The binder covers a helical surface of the antigenic cell wall galactomannoprotein from Conoideocrella luteorostrata, where hydrophobic side chains lie beside acidic ones. It is a nanobody (VHH), and residues are numbered sequentially along each chain rather than by an antibody scheme. All structures and binding outcomes here are computed predictions, with no affinity measurement behind them.

Target sequence: MLVKSVLGAAVFAATALADLTSVNNALIKINKDIGSLNTTINGWDGQLFSAIPILAQSWGLEGTIKSGTKTADSSGPLNFDETLVIADSTADVAISAHSILANMVATKPKFDKIIVGTPFALGILKNLRNETAALATSIISKVPAELQPIAKELVGGIDADFAAAVKTYGG

Starting binder sequence: QVQLVESGGGLVQAEGSLRLSCLVSGDISIVLFMGWYRQAPGKQREFVARISAIGRTRYADSVRGRFTISKDNSKKTLYLQMGSLQPEDTAVYYCRLLSDGSYWGQGTQVTVSS

At the start, the binder's CDR1 touches target Phe80, Ala91, Glu146, Leu147 and Ile150. CDR2 meets Leu84, Asp88, Ala91 and Asp92, CDR3 reaches Ile150 and Glu153, and framework Phe47 rests on Ile95. Each variant is made from the running best, initially this design, and compared with it.

## Variant 1: R50M+R56I

R50M+R56I, both in CDR2, is predicted to be strongly damaging. Binder Arg50 forms salt bridges with target Asp88 and Asp92, hydrogen-bonds to the Asp88 backbone and lies against Ala91, while Arg56 also pairs with Asp88. The variant has no reliable pose. Removing positive charge opposite the aspartates is a likely cause, though the two edits cannot be separated.

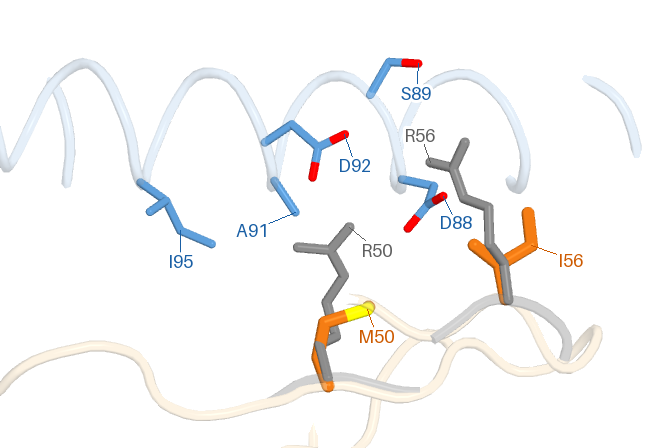
R50M+R56I laid onto the earlier pose near target Asp88 and Asp92, with old side chains gray, new ones orange and target residues blue. Throughout, dashed lines are the polar contacts of just the one model drawn; the description keeps to bonds found in a majority of the models.

## Variant 2: D100E+G101R

In CDR3, D100E+G101R is predicted to be advantageous and becomes the running best. Both original residues only graze target Ile150. Glu100 now brushes Pro149, Ile150 and Glu153, and Arg101 brushes Glu153. Binder Leu98 shifts from Ile150 to Leu154, while Ser102 stops packing against Glu153. A positive charge near Glu153 may help, but these light contacts do not clearly explain the gain.

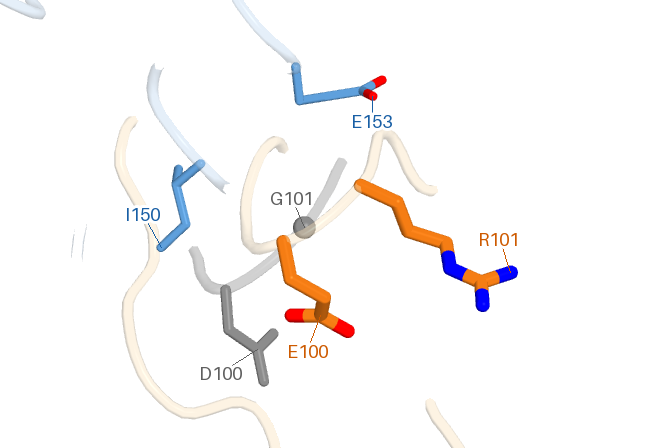
D100E+G101R beside target Ile150 and Glu153.

## Variant 3: S52I+R56G

The CDR2 pair S52I+R56G is predicted to be severely damaging. Binder Ser52 lightly touches target Asp88, and Arg56 forms a salt bridge with it. After the edits, the binder cannot be placed with confidence. Either the lost charge or a bulky hydrophobe beside the aspartate could be responsible.

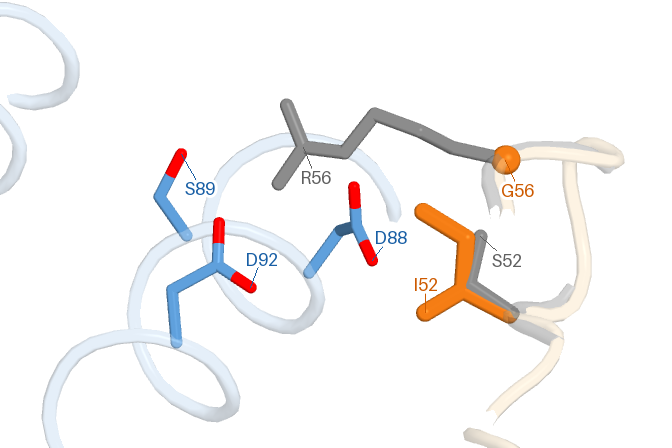
S52I+R56G laid onto the earlier pose near target Asp88, Ser89 and Asp92.

## Variant 4: F33E+R56L

Heavy damage is predicted for F33E+R56L. Binder Phe33 in CDR1 packs against target Ala91 and Leu154, and Arg56 pairs with Asp88. No dependable pose remains. Together the edits remove a hydrophobic ring and make the binder more negative opposite an acidic surface, which plausibly explains the result.

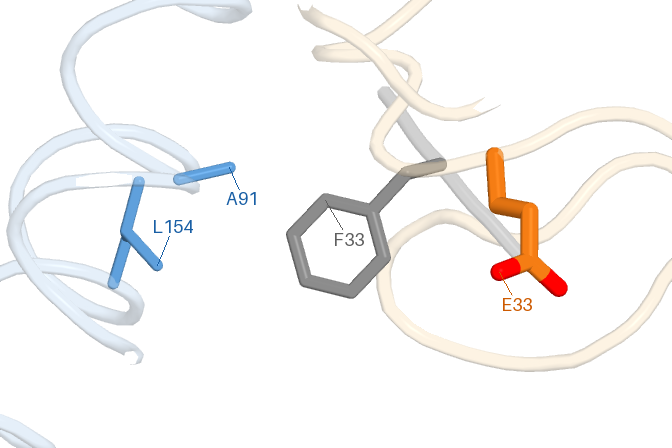
The F33E edit near target Ala91 and Leu154.

## Variant 5: S99I+R101K

S99I+R101K, in CDR3, is predicted to be highly damaging. Binder Ser99 skims target Ile150 and Glu153, and Arg101 skims Glu153, yet replacing them leaves the pose uncertain. Such faint contacts do not account for the loss. Since lysine keeps the charge, the branched isoleucine may be disturbing the loop.

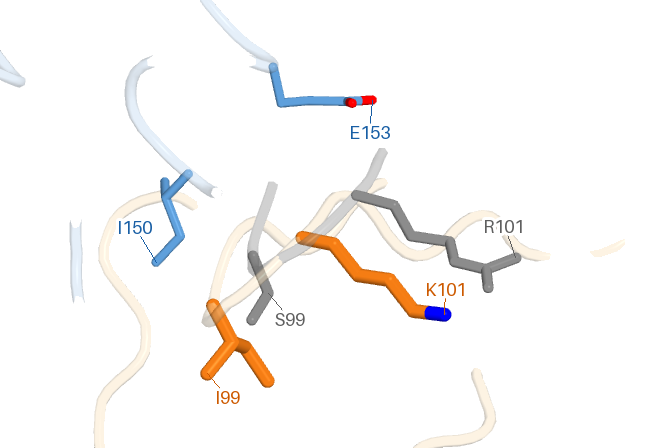
S99I+R101K near target Ile150 and Glu153.

## Variant 6: R56Y

On its own, R56Y is predicted to be strongly damaging. Tyrosine cannot form the salt bridge that binder Arg56 makes with target Asp88, and no trustworthy pose emerges. Isoleucine, glycine and leucine here also appear in variants that lose the pose, suggesting that this CDR2 position benefits from a positive charge.

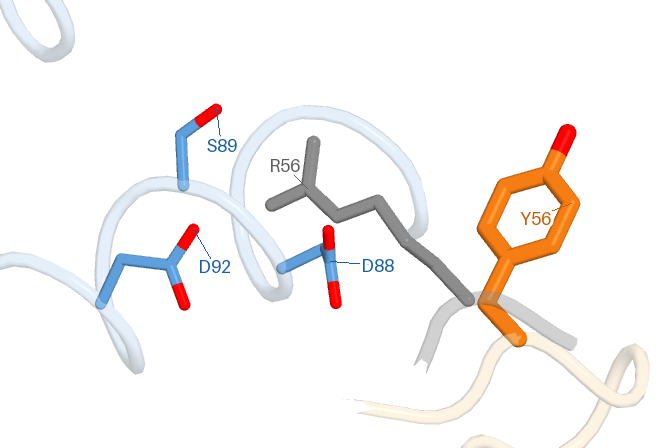
R56Y near target Asp88, Ser89 and Asp92.

## Variant 7: I30L

The CDR1 edit I30L is predicted to be tolerated, with essentially no change, and is not carried forward. Binder Leu30 packs against target Phe80, Leu147 and Ile150, just as isoleucine does. This hydrophobic patch appears to accept either branching pattern.

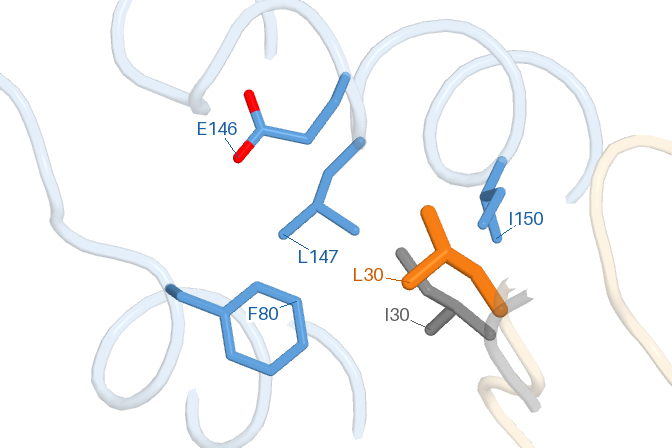
I30L among target Phe80, Glu146, Leu147 and Ile150.

## Variant 8: S52M+S99I

For S52M+S99I, the predicted effect is severely damaging. Binder Ser52 in CDR2 only grazes target Asp88, and Ser99 in CDR3 grazes Ile150 and Glu153. The variant has no credible pose. Both serines may occupy sites unsuited to larger hydrophobes, although S99I, shared with variant 5, could be the sole cause.

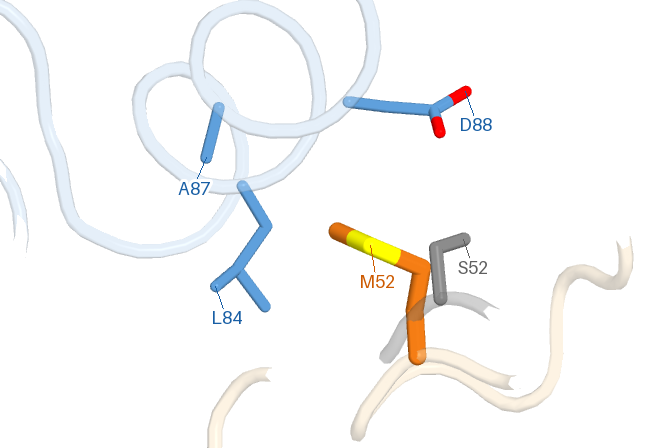
The S52M edit near target Leu84, Ala87 and Asp88.

## Variant 9: I30N+E100Y

I30N+E100Y is predicted to be damaging. Binder Asn30 keeps target Phe80 but loses Leu147 and Ile150. In CDR3, Tyr100 packs against Glu146 and Leu147, replacing the glutamate's light contacts. Binder Phe33 leaves Leu154, and Leu98 exchanges Glu153 for Ile150. A polar amide probably suits the hydrophobic patch poorly, but the tyrosine may also contribute.

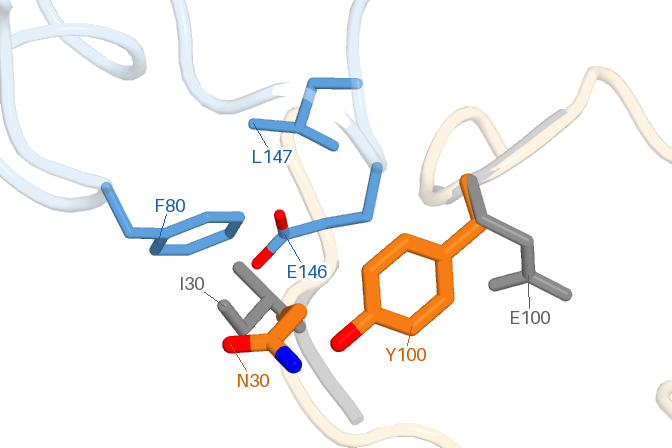
I30N+E100Y near target Phe80, Glu146 and Leu147, with the old binder laid onto the new pose.

## Variant 10: I30R

A strongly damaging effect is predicted for I30R. Binder Arg30 retains target Phe80 and gains a salt bridge with Glu146, but gives up Leu147 and Ile150. Binder Leu32 moves from Ile150 to Phe80 and Leu84, and Phe33 and Leu98 shift as in variant 9. The new ion pair apparently cannot compensate for the disturbed hydrophobic packing.

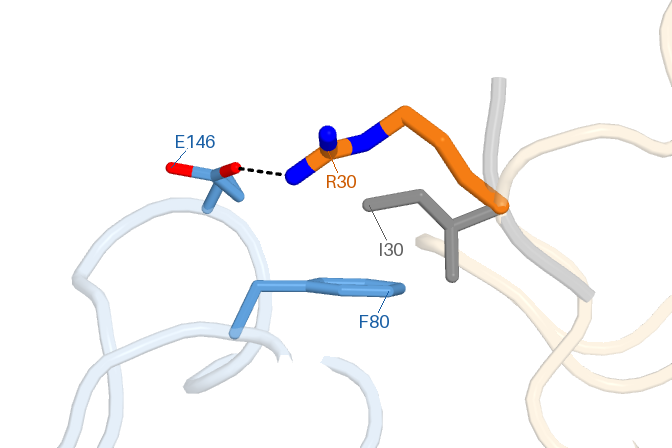
I30R near target Phe80 and Glu146, with the old binder laid onto the new pose.

## Variant 11: A53L

A53L, in CDR2, is predicted to be advantageous and joins the running best. Binder Ala53 touches only target Leu84, whereas leucine reaches Phe80 as well. Binder Phe33 also gains packing against Ala87 and Asp88. The longer side chain probably covers hydrophobic surface that alanine leaves exposed.

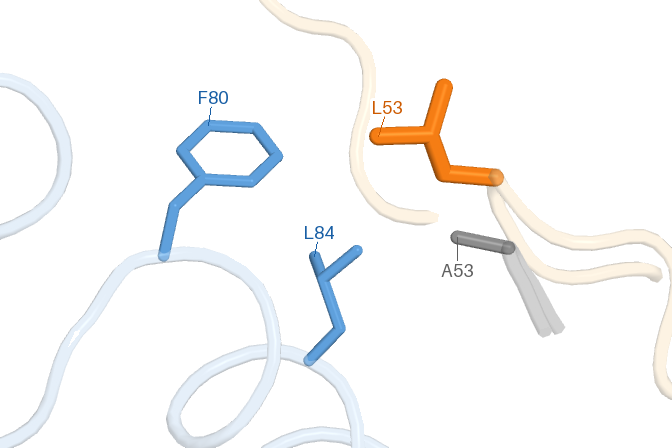
A53L beside target Phe80 and Leu84.

## Variant 12: L98A+R101K

The CDR3 pair L98A+R101K is predicted to be very damaging. Binder Leu98 packs against target Glu153 and Leu154, while alanine meets only Ile150. Lys101 stays peripheral, grazing Ile150 and Glu153. Binder Arg96 gains a salt bridge with Glu153 and Glu100 a backbone hydrogen bond with Ile150, but Ile30 loses Ile150 and Phe33 loses Ala87 and Asp88. Lost hydrophobic bulk is a plausible cause, though R101K, also present in variant 5, cannot be excluded.

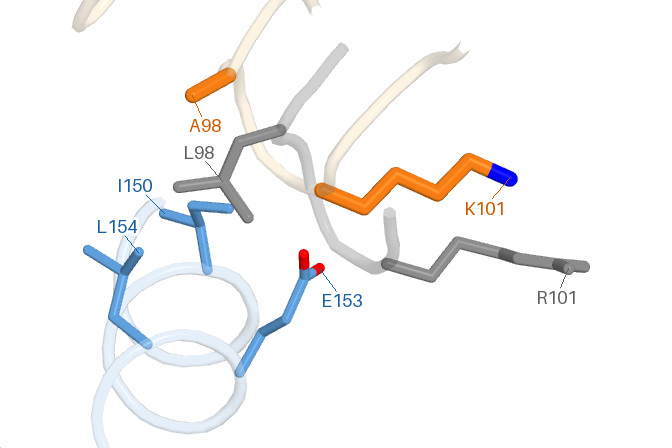
L98A+R101K near target Ile150, Glu153 and Leu154.

## Variant 13: F33E

F33E alone is predicted to be severely damaging. Binder Phe33 lies against target Ala87, Asp88, Ala91 and Leu154, whereas glutamate only just reaches Ala91. Binder Leu53 also loses Phe80. The ring seems to fill a largely nonpolar site, where a carboxylate would be poorly solvated and repelled by Asp88.

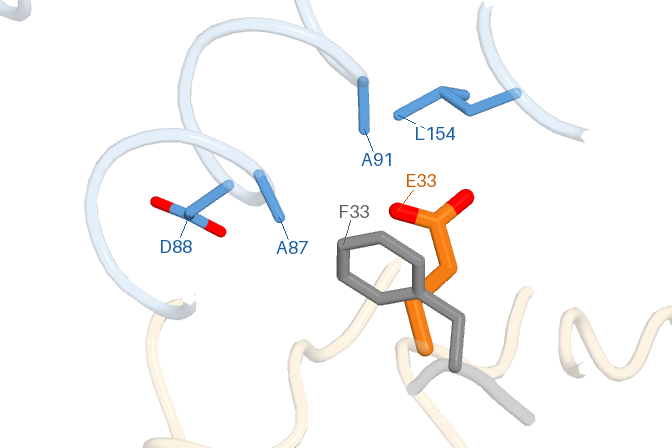
F33E near target Ala87, Asp88, Ala91 and Leu154.

## Variant 14: I30L+R56K

I30L+R56K is predicted to be advantageous, and both edits enter the running best. Binder Leu30 keeps target Ile150 but not Leu147. Lys56 has no persistent target contact, so the salt bridge from this position to Asp88 disappears. Elsewhere, framework Arg45 gains a backbone hydrogen bond to target His98, and binder Leu98 regains Ile150.

The contacts at the edited sites do not explain the gain. I30L was neutral on an earlier background, but neither edit is isolated on this one. Position 56 may need a positive charge near the aspartates more than a direct salt bridge.

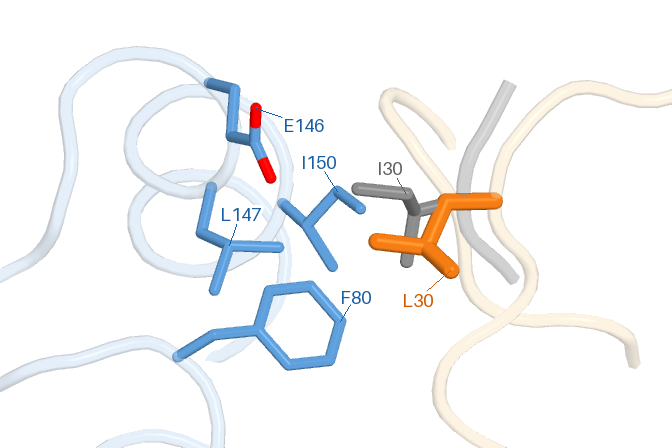
The I30L edit near target Phe80, Glu146, Leu147 and Ile150.

## Variant 15: L32F+S99E

L32F+S99E is predicted to be highly damaging. In CDR1, binder Phe32 keeps the leucine's contacts with target Ala87 and Ile150 and adds Thr83, Leu84 and Leu147. In CDR3, Glu99 still grazes Ile150 but, unlike serine, misses Glu153. The ring may crowd the interface despite its wider reach, or Glu153 may repel the new carboxylate.

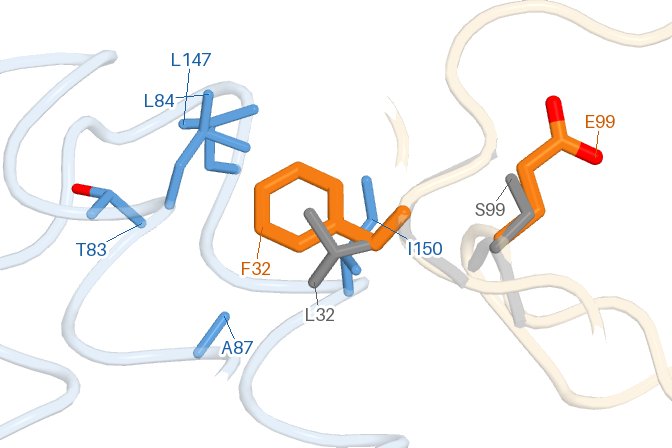
L32F+S99E near target Thr83, Leu84, Ala87, Leu147 and Ile150.

## Variant 16: L98N

The single edit L98N is predicted to be strongly damaging. Binder Leu98 packs against target Ile150, Glu153 and Leu154, while asparagine merely brushes Glu153. The hydrogen bond from binder Arg45 to target His98 is also lost. Together with variant 12, this suggests that the CDR3 site needs both bulk and nonpolar character.

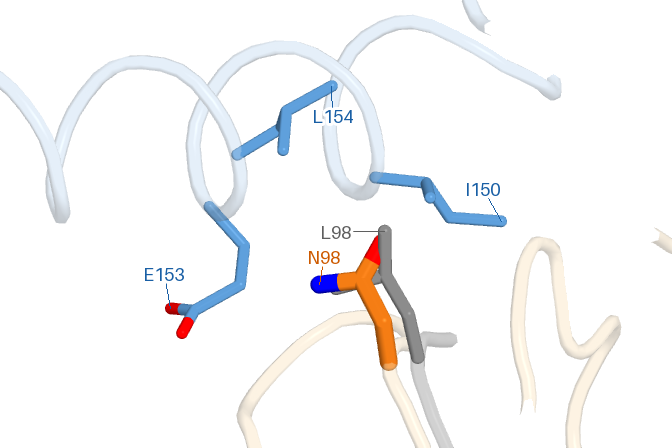
L98N near target Ile150, Glu153 and Leu154.

## Variant 17: E100H

E100H, in CDR3, is predicted to be damaging. Binder His100 lightly touches target Pro149, Ile150 and Glu153, as glutamate does, so the contacts leave the decline unexplained.

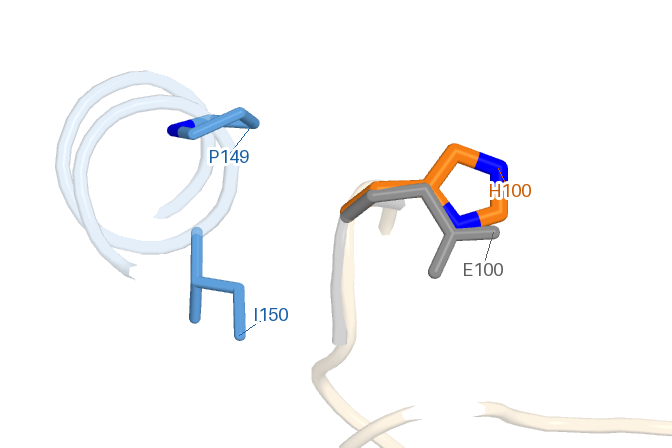
E100H near target Pro149 and Ile150.

## Final design

The best design overall is variant 14, which carries I30L, A53L, R56K, D100E and G101R. It is predicted to bind far better than the starting design, and its interface is modelled with confidence.

Final binder sequence: QVQLVESGGGLVQAEGSLRLSCLVSGDISLVLFMGWYRQAPGKQREFVARISLIGKTRYADSVRGRFTISKDNSKKTLYLQMGSLQPEDTAVYYCRLLSERSYWGQGTQVTVSS

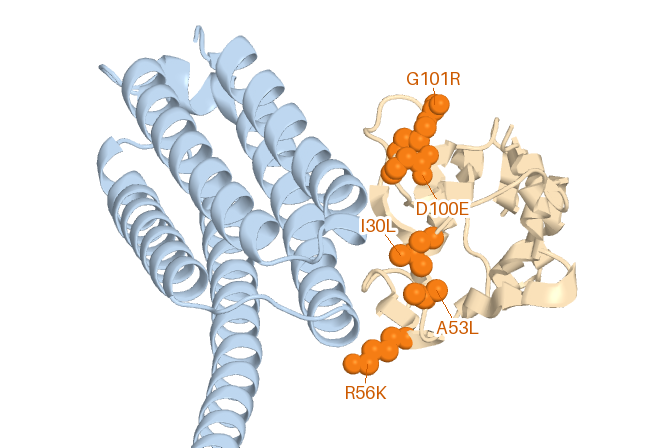
The final complex, with the target pale blue, the binder pale orange and side chains that differ from the start as orange spheres.

## What the target wants from a binder

The predictions favor hydrophobic packing on the helices, combined with positive charge opposite the aspartates. On the binder, this means leucine or isoleucine at 30 against target Ile150, phenylalanine at 33 over Ala87 and Ala91, leucine at 53 on Phe80 and Leu84, and leucine at 98 on Ile150, Glu153 and Leu154. Binder Leu32 and Phe47 extend this packing, and Ser102 hydrogen-bonds to target Glu153.

Binder Arg50 and Arg58 form salt bridges with target Asp88 and Asp92, although neither is tested alone. Position 56 appears to favor lysine or arginine, and Glu100 with Arg101 is the preferred CDR3 pair among those tried.

The predictions disfavor polar or charged side chains at binder positions 30, 33 and 98, and uncharged ones at 56. Enlarging Leu32, Ser52 or Ser99 also looks risky, though that evidence comes only from paired edits. An added salt bridge is not expected to help when it costs hydrophobic packing.